The target was a DUF4326 domain-containing protein from unclassified Caudoviricetes.

Target sequence: MTAKGRVLNMKRDGYPADAVCIDRGTAYGNPYVIGVHGKTRDEVCDLHMEYARKRAAENPAWLEYLRGKDIVCYCKPKRCHGDNYTILLYGDAS

Starting antibody Fv: VH: QVQLVQSGAEVKKPGSSVKVSCKASGGTFSDYPIHWVRQAPGQGLEWIGRIFPLYDAANYNQKFKGRATITADKSTSTAYMELSSLRSEDTAVYYCARDEITSESGLAYWGQGTLVTVSS VL: QIQLTQSPSSLSASVGDRVTITCSASSSIPPIYWYQQKPGKAPKAWIYYTNNLASGVPSRFSGSGSGTDYTLTISSLQPEDFATYYCQQNLSTSWTFGGGTKVEIK

In silico complex, binder last:
Amino acid sequence: MTAKGRVLNMKRDGYPADAVCIDRGTAYGNPYVIGVHGKTRDEVCDLHMEYARKRAAENPAWLEYLRGKDIVCYCKPKRCHGDNYTILLYGDAS
Amino acid sequence: QVQLVQSGAEVKKPGSSVKVSCKASGGTFSDYPIHWVRQAPGQGLEWIGRIFPLYDAANYNQKFKGRATITADKSTSTAYMELSSLRSEDTAVYYCARDEITSESGLAYWGQGTLVTVSS
Amino acid sequence: QIQLTQSPSSLSASVGDRVTITCSASSSIPPIYWYQQKPGKAPKAWIYYTNNLASGVPSRFSGSGSGTDYTLTISSLQPEDFATYYCQQNLSTSWTFGGGTKVEIK
């Protein structure tokens, strides 16, 4: 059983070995921007969840690559699209 | 549309430094990482590093850590790459590039390139 | 650091030929990107997430692969397809381009 990966903040938590960056410029970025696609962080993260479900259904290897790995962003402890990956992989927020 | 316009070509002596600029127009500057990629004559593409202006956070290819400094000025929508202790093998075209947040295309927008020639 | 090895480094082909270019990673990576570059020009985004064509890319291009082995295929080569193609991965802080495959007119 593979241990759950953590959702980390790059500036607060550092960048662990073998962690995957999920910011905008990686295959795992949130394409939705607060103030452009939604008014709030919750709205753009909700949009990302639907996007991520569709992407994972079309290409399961894309999401499965993250299983068991820490992922890093700049958002935590605020809600982050990285939390959506945790839900899709493990069935609960990390 | 996003456009990236780079500073002009430079001729430098070994041991000196160069600072290349990349001015972005169109779209929101601070929400998108700007990457620097170089290409020596007849050679392939080599990633130098990137800056995420919103967080003022830079990441570097280890090969260039200690020599490259990547910065951004949000007020002018301009990114900079400075490379110090220049050698002849640093002769290359230097590109800036960025991904559009709603695009899945990777590095979708590229500057025109800046030729930096290092010769004695 | 992930290394990407493209093969072949160059090839000569005629208009109408089927062309296949490979990209092999030193370890398993997420879905990759492909770029087209013509001489004197900046690279253009070409294929993202292994098999999705960027906007304006003709349907004769396709991508496939997973894990360590990826391909770009041109089903019927056209004159405008003569260029250098690069694969790229953006895992972690170890962003890497392949060495490129130059496609030339026979």
């Amino acid at each position: 059983m593979t241990a759950k990966g953590r959702v980390l903040n790059m500036k607060r938590d550092g960048y662990p070995a073998d962690a995957v960056c999920i910011d905008r410029g990686t295959a795992y970025g949130n394409p939705y921007v607060i103030g452009v696609h939604g008014k709030t962080r919750d709205e753009v993260c909700d949009l990302h969840m639907e996007y991520a479900r569709k992407r994972a259904a079309e290409n399961p290897a894309w999401l499965e690559y993250l299983r068991g790995k820490d992922i890093v962003c700049y958002c935590k402890p605020k809600r982050c699209h990285g939390d959506n990956y945790t839900i899709l992989l493990y069935g609960d927020a990390s | 549309q996003v456009q990236l316009v780079q500073s002009g070509a430079e001729v430098k002596k070994p041991g000196s430094s160069v600072k290349v600029s990349c001015k972005a127009s169109g779209g929101t500057f601070s929400d998108y990482p700007i990457h620097w990629v170089r290409q020596a004559p007849g050679q392939g593409l080599e990633w130098i590093g990137r800056i995420f202006p919103l967080y003022d956070a830079a990441n570097y290819n280890q090969k260039f850590k200690g020599r490259a400094t990547i910065t951004a000025d949000k007020s002018t929508s301009t990114a900079y790459m400075e490379l110090s202790s220049l050698r002849s093998e640093d002769t290359a075209v230097y590109y800036c590039a960025r991904d559009e947040i709603t695009s899945e295309s990777g590095l979708a927008y590229w500057g025109q390139g800046t030729l930096v020639t290092v010769s004695s | 650091q992930i290394q990407l090895t493209q093969s072949p480094s160059s090839l000569s082909a005629s208009v109408g030929d089927r062309v296949t270019i490979t990209c092999s990673a030193s370890s398993s990576i997420p879905p990759i990107y492909w770029y087209q570059q013509k001489p004197g020009k900046a690279p253009k985004a070409w294929i993202y997430y292994t098999n999705n064509l960027a906007s304006g890319v003709p349907s004769r291009f396709s991508g496939s692969g997973s894990g360590t082995d990826y391909t770009l295929t041109i089903s019927s080569l056209q004159p405008e397809d003569f260029a250098t193609y690069y694969c790229q991965q953006n895992l972690s802080t170890s962003w890497t381009f392949g060495g490129g495959t130059k496609v030339e007119i026979k």

All structures and binding effects described here were computed predictions, not measurements.

The first variant, L:p.Asn51Ser, left predicted affinity about the same. (H: and L: mark the antibody's heavy and light chains, each numbered sequentially; target residues have no prefix.) Neither side chain at this CDR-L2 position made a stable target contact, which probably explained the tolerance. The starting design remained the running best.

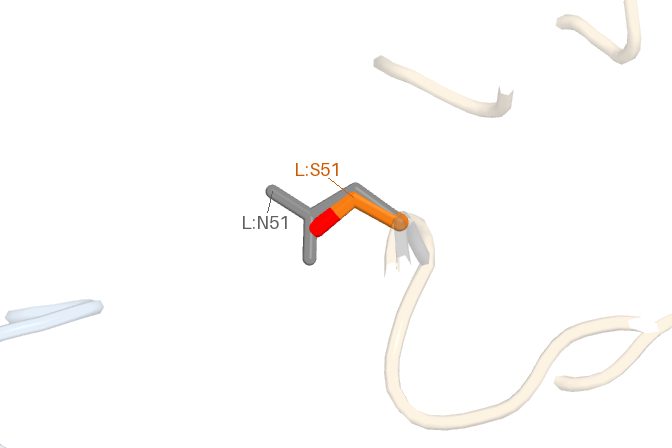
L:p.Asn51Ser, with the old side chain gray and the new one orange; target residues, blue in other close-ups, are too distant to appear. Each close-up shows one of several predicted models, with close polar atoms joined by dashes; only those that persist from model to model count as bonds in the text.

With H:p.Ile101Glu, predicted affinity decreased. This CDR-H3 isoleucine had rested against Arg24, Pro31 and Val33. The variant could not be placed reliably on the target, so its contacts were unknown. A carboxylate may have been ill suited to the nonpolar proline and valine, despite the arginine nearby.

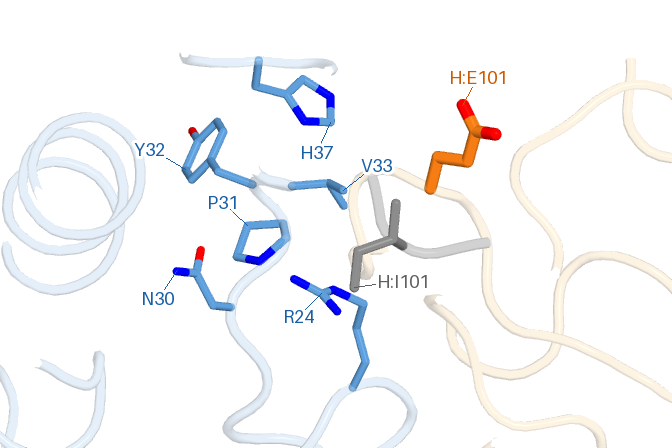
H:p.Ile101Glu near Arg24, Pro31 and Val33.

The combination of L:p.Ser28Thr, L:p.Tyr33Phe and L:p.Asn90Arg was predicted to be harmful. In CDR-L1, the L:Ser28 backbone had hydrogen-bonded to Tyr65, and L:Tyr33 had grazed Thr26 and Ala27. In CDR-L3, L:Asn90 had bonded to the Gly25 backbone. A long arginine might have fitted poorly there, but no dependable complex emerged and no change was isolated.

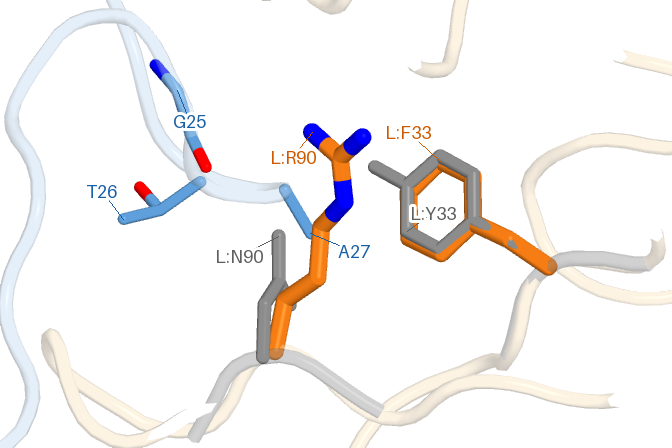
L:p.Asn90Arg and L:p.Tyr33Phe near Gly25, Thr26 and Ala27, with the variant overlaid on the earlier design's pose.

Together, H:p.Ala57Thr and H:p.Asp99Lys increased predicted affinity. In CDR-H2, threonine preserved alanine's contact with Tyr74 and added a hydrogen bond to Lys11. In CDR-H3, aspartate had only brushed Gly25, whereas the longer lysine hydrogen-bonded to the Thr26 backbone. H:Ile101 lost its contact with Pro31. Either new bond could have contributed, and both changes entered the running best.

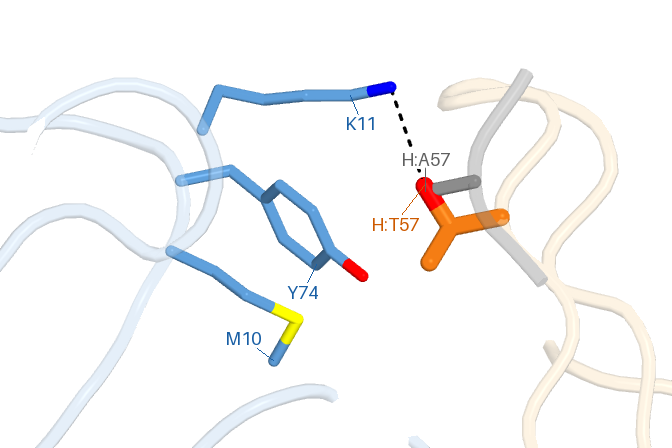
H:p.Ala57Thr beside Met10, Lys11 and Tyr74.

A variant carrying H:p.Phe52Ser, H:p.Tyr55Leu and L:p.Ile29Tyr showed a large decrease in predicted affinity. Both CDR-H2 aromatics had lain against Tyr74; H:Phe52 had also met Asp23, and the H:Tyr55 backbone had bonded to Lys11. L:Ile29 in CDR-L1 had scarcely reached Tyr65. Removing the rings around Tyr74 was a plausible cause, although the new binding arrangement was uncertain.

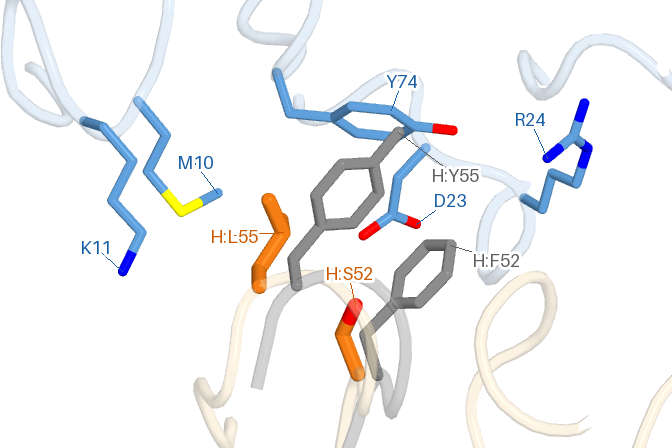
H:p.Tyr55Leu and H:p.Phe52Ser near Lys11, Asp23 and Tyr74.

H:p.Glu104Asp with L:p.Tyr49Trp was predicted to be harmless, with no clear gain. The shorter CDR-H3 acid kept a salt bridge to Arg55 but gave up its hydrogen bond and packing with Tyr51. In CDR-L2, tryptophan still leaned on Arg55 but lost tyrosine's contacts with Ala27. An acid and a ring beside Arg55 may have sufficed. Neither change was carried forward.

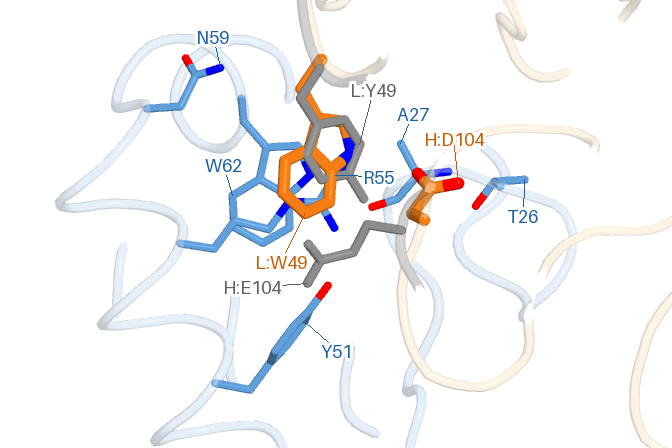
L:p.Tyr49Trp and H:p.Glu104Asp around Ala27, Tyr51 and Arg55.

Combining H:p.Tyr55Leu, L:p.Asn52Asp and L:p.Ser92Trp decreased predicted affinity sharply. H:Tyr55 again lost its ring beside Tyr74. L:Asn52 in CDR-L2 had made no lasting contact, while L:Ser92 in CDR-L3 had lightly touched Tyr15, Cys21 and Thr26, where tryptophan may have been too bulky. Without a trustworthy model of the complex, the cause remained open.

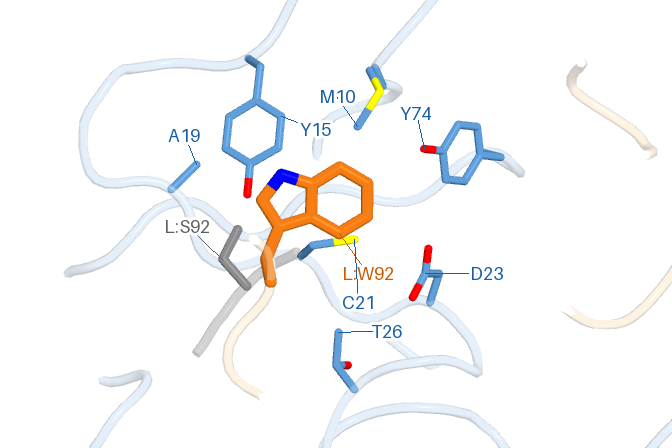
L:p.Ser92Trp among Tyr15, Cys21 and Thr26.

The single change H:p.Gly106Ala greatly increased predicted affinity and joined the running best. Neither residue at this CDR-H3 position held a steady target contact, so direct contacts did not explain the gain. Elsewhere, H:Ser103 settled against the target's Tyr32 and Tyr51, and L:Pro30 against Trp62, while hydrogen bonds from H:Lys99 to Thr26, H:Glu104 to Tyr51 and L:Tyr49 to Ala27 disappeared. Alanine permits fewer backbone conformations than glycine and may have steadied a favorable loop shape.

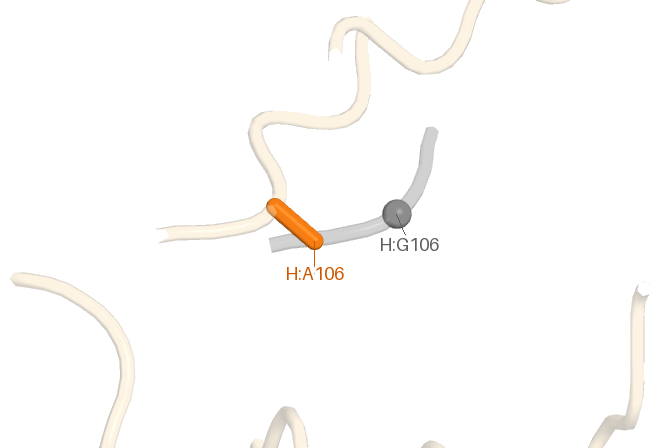
H:p.Gly106Ala, with the old binder overlaid on the new pose and no target residue near enough to draw.

H:p.Tyr32Asp, H:p.Ile101Asn and L:p.Ser92Thr were jointly predicted to be harmful. In CDR-H1, aspartate replaced tyrosine's packing against Arg24 with a salt bridge, and H:Asn101 formed a backbone hydrogen bond to Arg24 where isoleucine had made only glancing contacts. However, L:Ser92 had by then been bonding to Tyr15 and the Cys21 backbone and contacting Val20; threonine merely skimmed Thr26. L:Thr93 also lost Tyr15. These CDR-L3 losses may have outweighed the gains at Arg24.

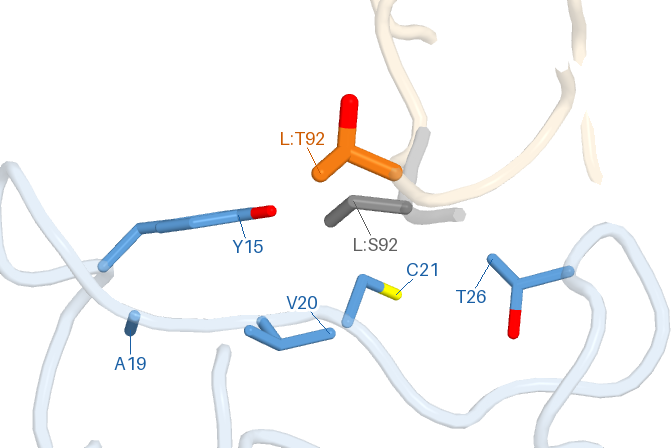
L:p.Ser92Thr near Tyr15, Val20, Cys21 and Thr26.

With H:p.Ser103Trp, L:p.Ser92Leu and L:p.Thr93Gln, predicted affinity decreased greatly. The CDR-H3 tryptophan retained Pro31 and Tyr51 but exchanged the target's Tyr32 for Lys54. Leucine surrendered the L:Ser92 contacts for a faint touch on Ala19. Glutamine stayed against Tyr15 but lost threonine's hydrogen bond to it and its contact with Cys21. Larger side chains seemed poorly suited to this stretch of CDR-L3, though the tryptophan could have shared the blame.

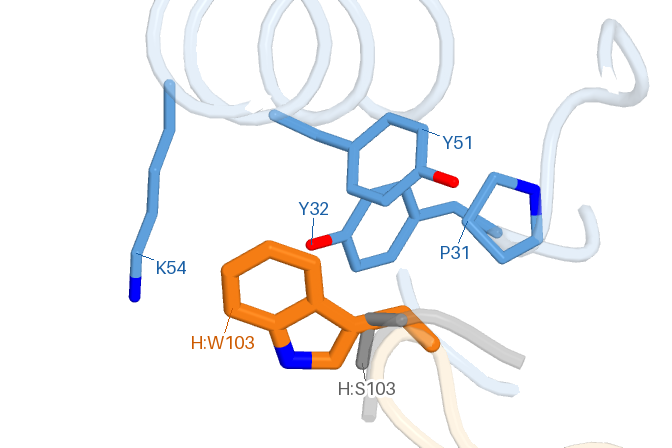
H:p.Ser103Trp with the target's Pro31, Tyr32, Tyr51 and Lys54.

The next variant, H:p.Asp31Glu with L:p.Pro31Ile and L:p.Leu91Trp, decreased predicted affinity. The CDR-H1 glutamate kept a backbone hydrogen bond to Arg24, added a salt bridge to it and reached Val33. In CDR-L3, tryptophan added Ala27 to leucine's partners, Tyr28 and Tyr65. In CDR-L1, however, isoleucine only grazed Asn59 and Trp62, where proline had fitted closely, and L:Ser92 lost Tyr15 and Val20. The added contacts may have come at the expense of the surrounding fit.

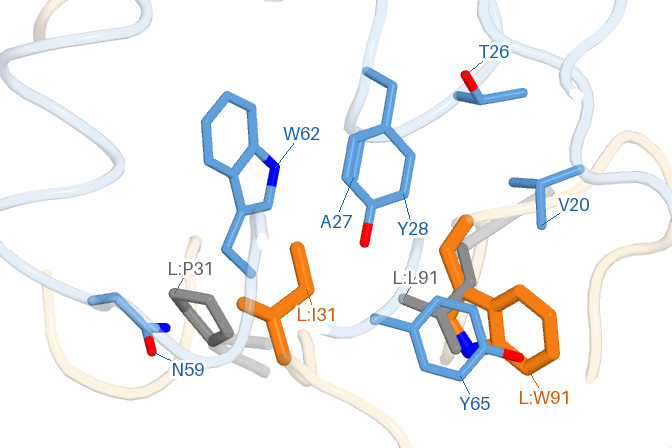
L:p.Leu91Trp and L:p.Pro31Ile near Tyr28, Asn59, Trp62 and Tyr65.

Pairing H:p.Asp31Asn with L:p.Asn51Ser made little difference to predicted affinity. H:Asn31 preserved the hydrogen bond to Arg24, which used the antibody's backbone and so presumably needed no negative charge. L:Ser51 again had no stable target partner. The running best was unchanged.

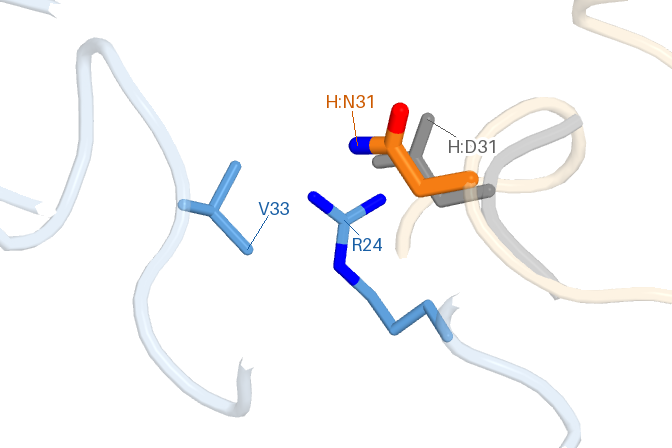
H:p.Asp31Asn beside Arg24 and Val33.

H:p.Asp31Asn, H:p.Ser105Thr and L:p.Pro31Leu were together predicted to be helpful, and all entered the running best. H:Asn31 kept its bond to Arg24, and H:Thr105 in CDR-H3, like serine, made no steady contact. Leucine lay against Ala27 instead of proline's Asn59 and Trp62. Hydrogen bonds appeared from the L:Pro30 backbone to Asn59, L:Tyr49 to Arg55 and L:Asn90 to the Gly25 backbone, while H:Ser103 lost Tyr51 and L:Ser92 lost Tyr15 and Val20. Because the asparagine had looked neutral before, the gain probably involved the leucine, the threonine or both.

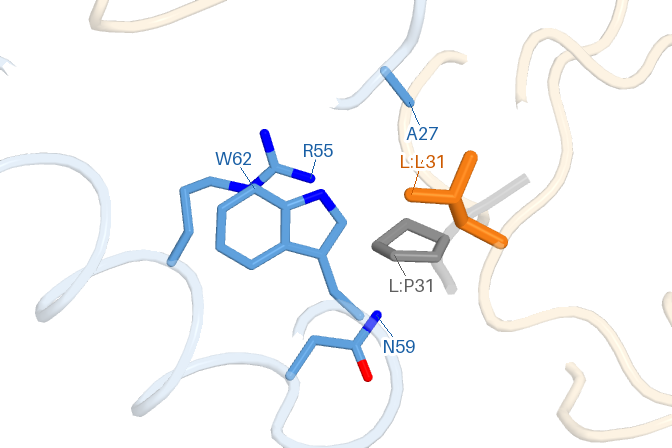
L:p.Pro31Leu among Ala27, Arg55, Asn59 and Trp62.

H:p.Tyr32Lys with H:p.Tyr55Pro was predicted to be very harmful. Lysine still lay against Arg24, and proline kept both the backbone bond to Lys11 and the Tyr74 contact while also packing against Lys11. The contacts thus did not explain the loss. Broad aromatic surfaces may have mattered, or proline may have strained CDR-H2.

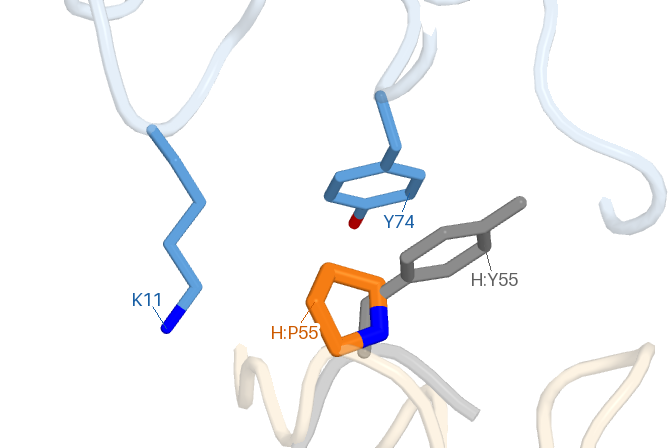
H:p.Tyr55Pro beside Lys11 and Tyr74.

After H:p.Thr102Asn and L:p.Thr93Ile, predicted affinity was essentially unchanged. The CDR-H3 asparagine, like threonine, only brushed Pro31 and Tyr51. Isoleucine retained Tyr15 and Cys21 and added Met10, perhaps because it shares threonine's branched shape. Neither change was kept.

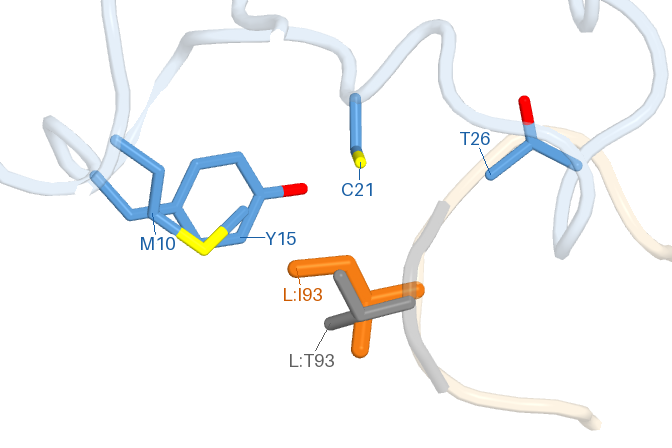
L:p.Thr93Ile near Met10, Tyr15 and Cys21.

The best design overall carried H:p.Asp31Asn, H:p.Ala57Thr, H:p.Asp99Lys, H:p.Ser105Thr, H:p.Gly106Ala and L:p.Pro31Leu. Its predicted affinity was far above that of the starting design, and its interface was modelled with confidence.

Final antibody Fv: VH: QVQLVQSGAEVKKPGSSVKVSCKASGGTFSNYPIHWVRQAPGQGLEWIGRIFPLYDTANYNQKFKGRATITADKSTSTAYMELSSLRSEDTAVYYCARKEITSETALAYWGQGTLVTVSS VL: QIQLTQSPSSLSASVGDRVTITCSASSSIPLIYWYQQKPGKAPKAWIYYTNNLASGVPSRFSGSGSGTDYTLTISSLQPEDFATYYCQQNLSTSWTFGGGTKVEIK

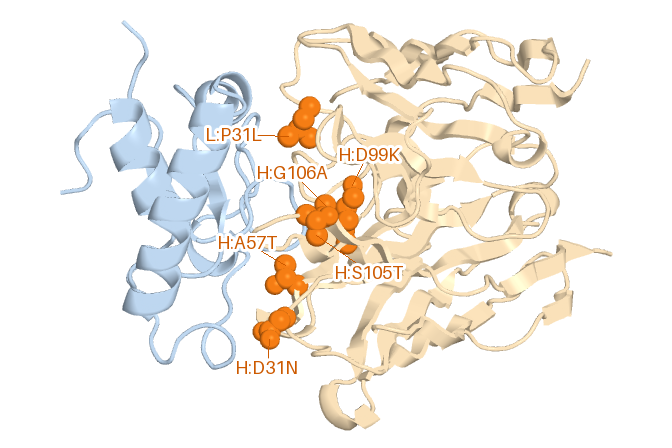
The final complex, with the target pale blue, the binder pale orange and side chains that differ from the start as orange spheres.

In the heavy chain, the predictions favored aromatic H:Phe52 and H:Tyr55 around Tyr74, accompanied by H:Thr57 and a salt bridge from H:Arg50 to Asp23. Arg24 was met by aromatic H:Tyr32 and the backbone of H:Asn31. In CDR-H3, they favored nonpolar H:Ile101, small H:Ser103 and, most clearly, alanine over glycine at H:106, outside the contact surface.

In the light chain, the favored design set nonpolar L:Pro30, L:Leu31 and L:Leu91 against the patch formed by Ala27, Tyr28, Trp62 and Tyr65. It placed aromatic L:Tyr49 on Arg55, the L:Asn90 amide at the Gly25 backbone, and branched L:Thr93 against Tyr15 and Cys21, where isoleucine was also tolerated.

The predictions disfavored glutamate at H:101. They also disfavored every variant that removed the ring of H:Tyr32, H:Phe52 or H:Tyr55 or enlarged L:Ser92, although those changes were only tested in combinations. Since the best design gave up some L:Ser92 contacts, small size may have mattered more there than any particular bond. Extra contacts, even salt bridges to Arg24, were not enough to ensure higher predicted affinity.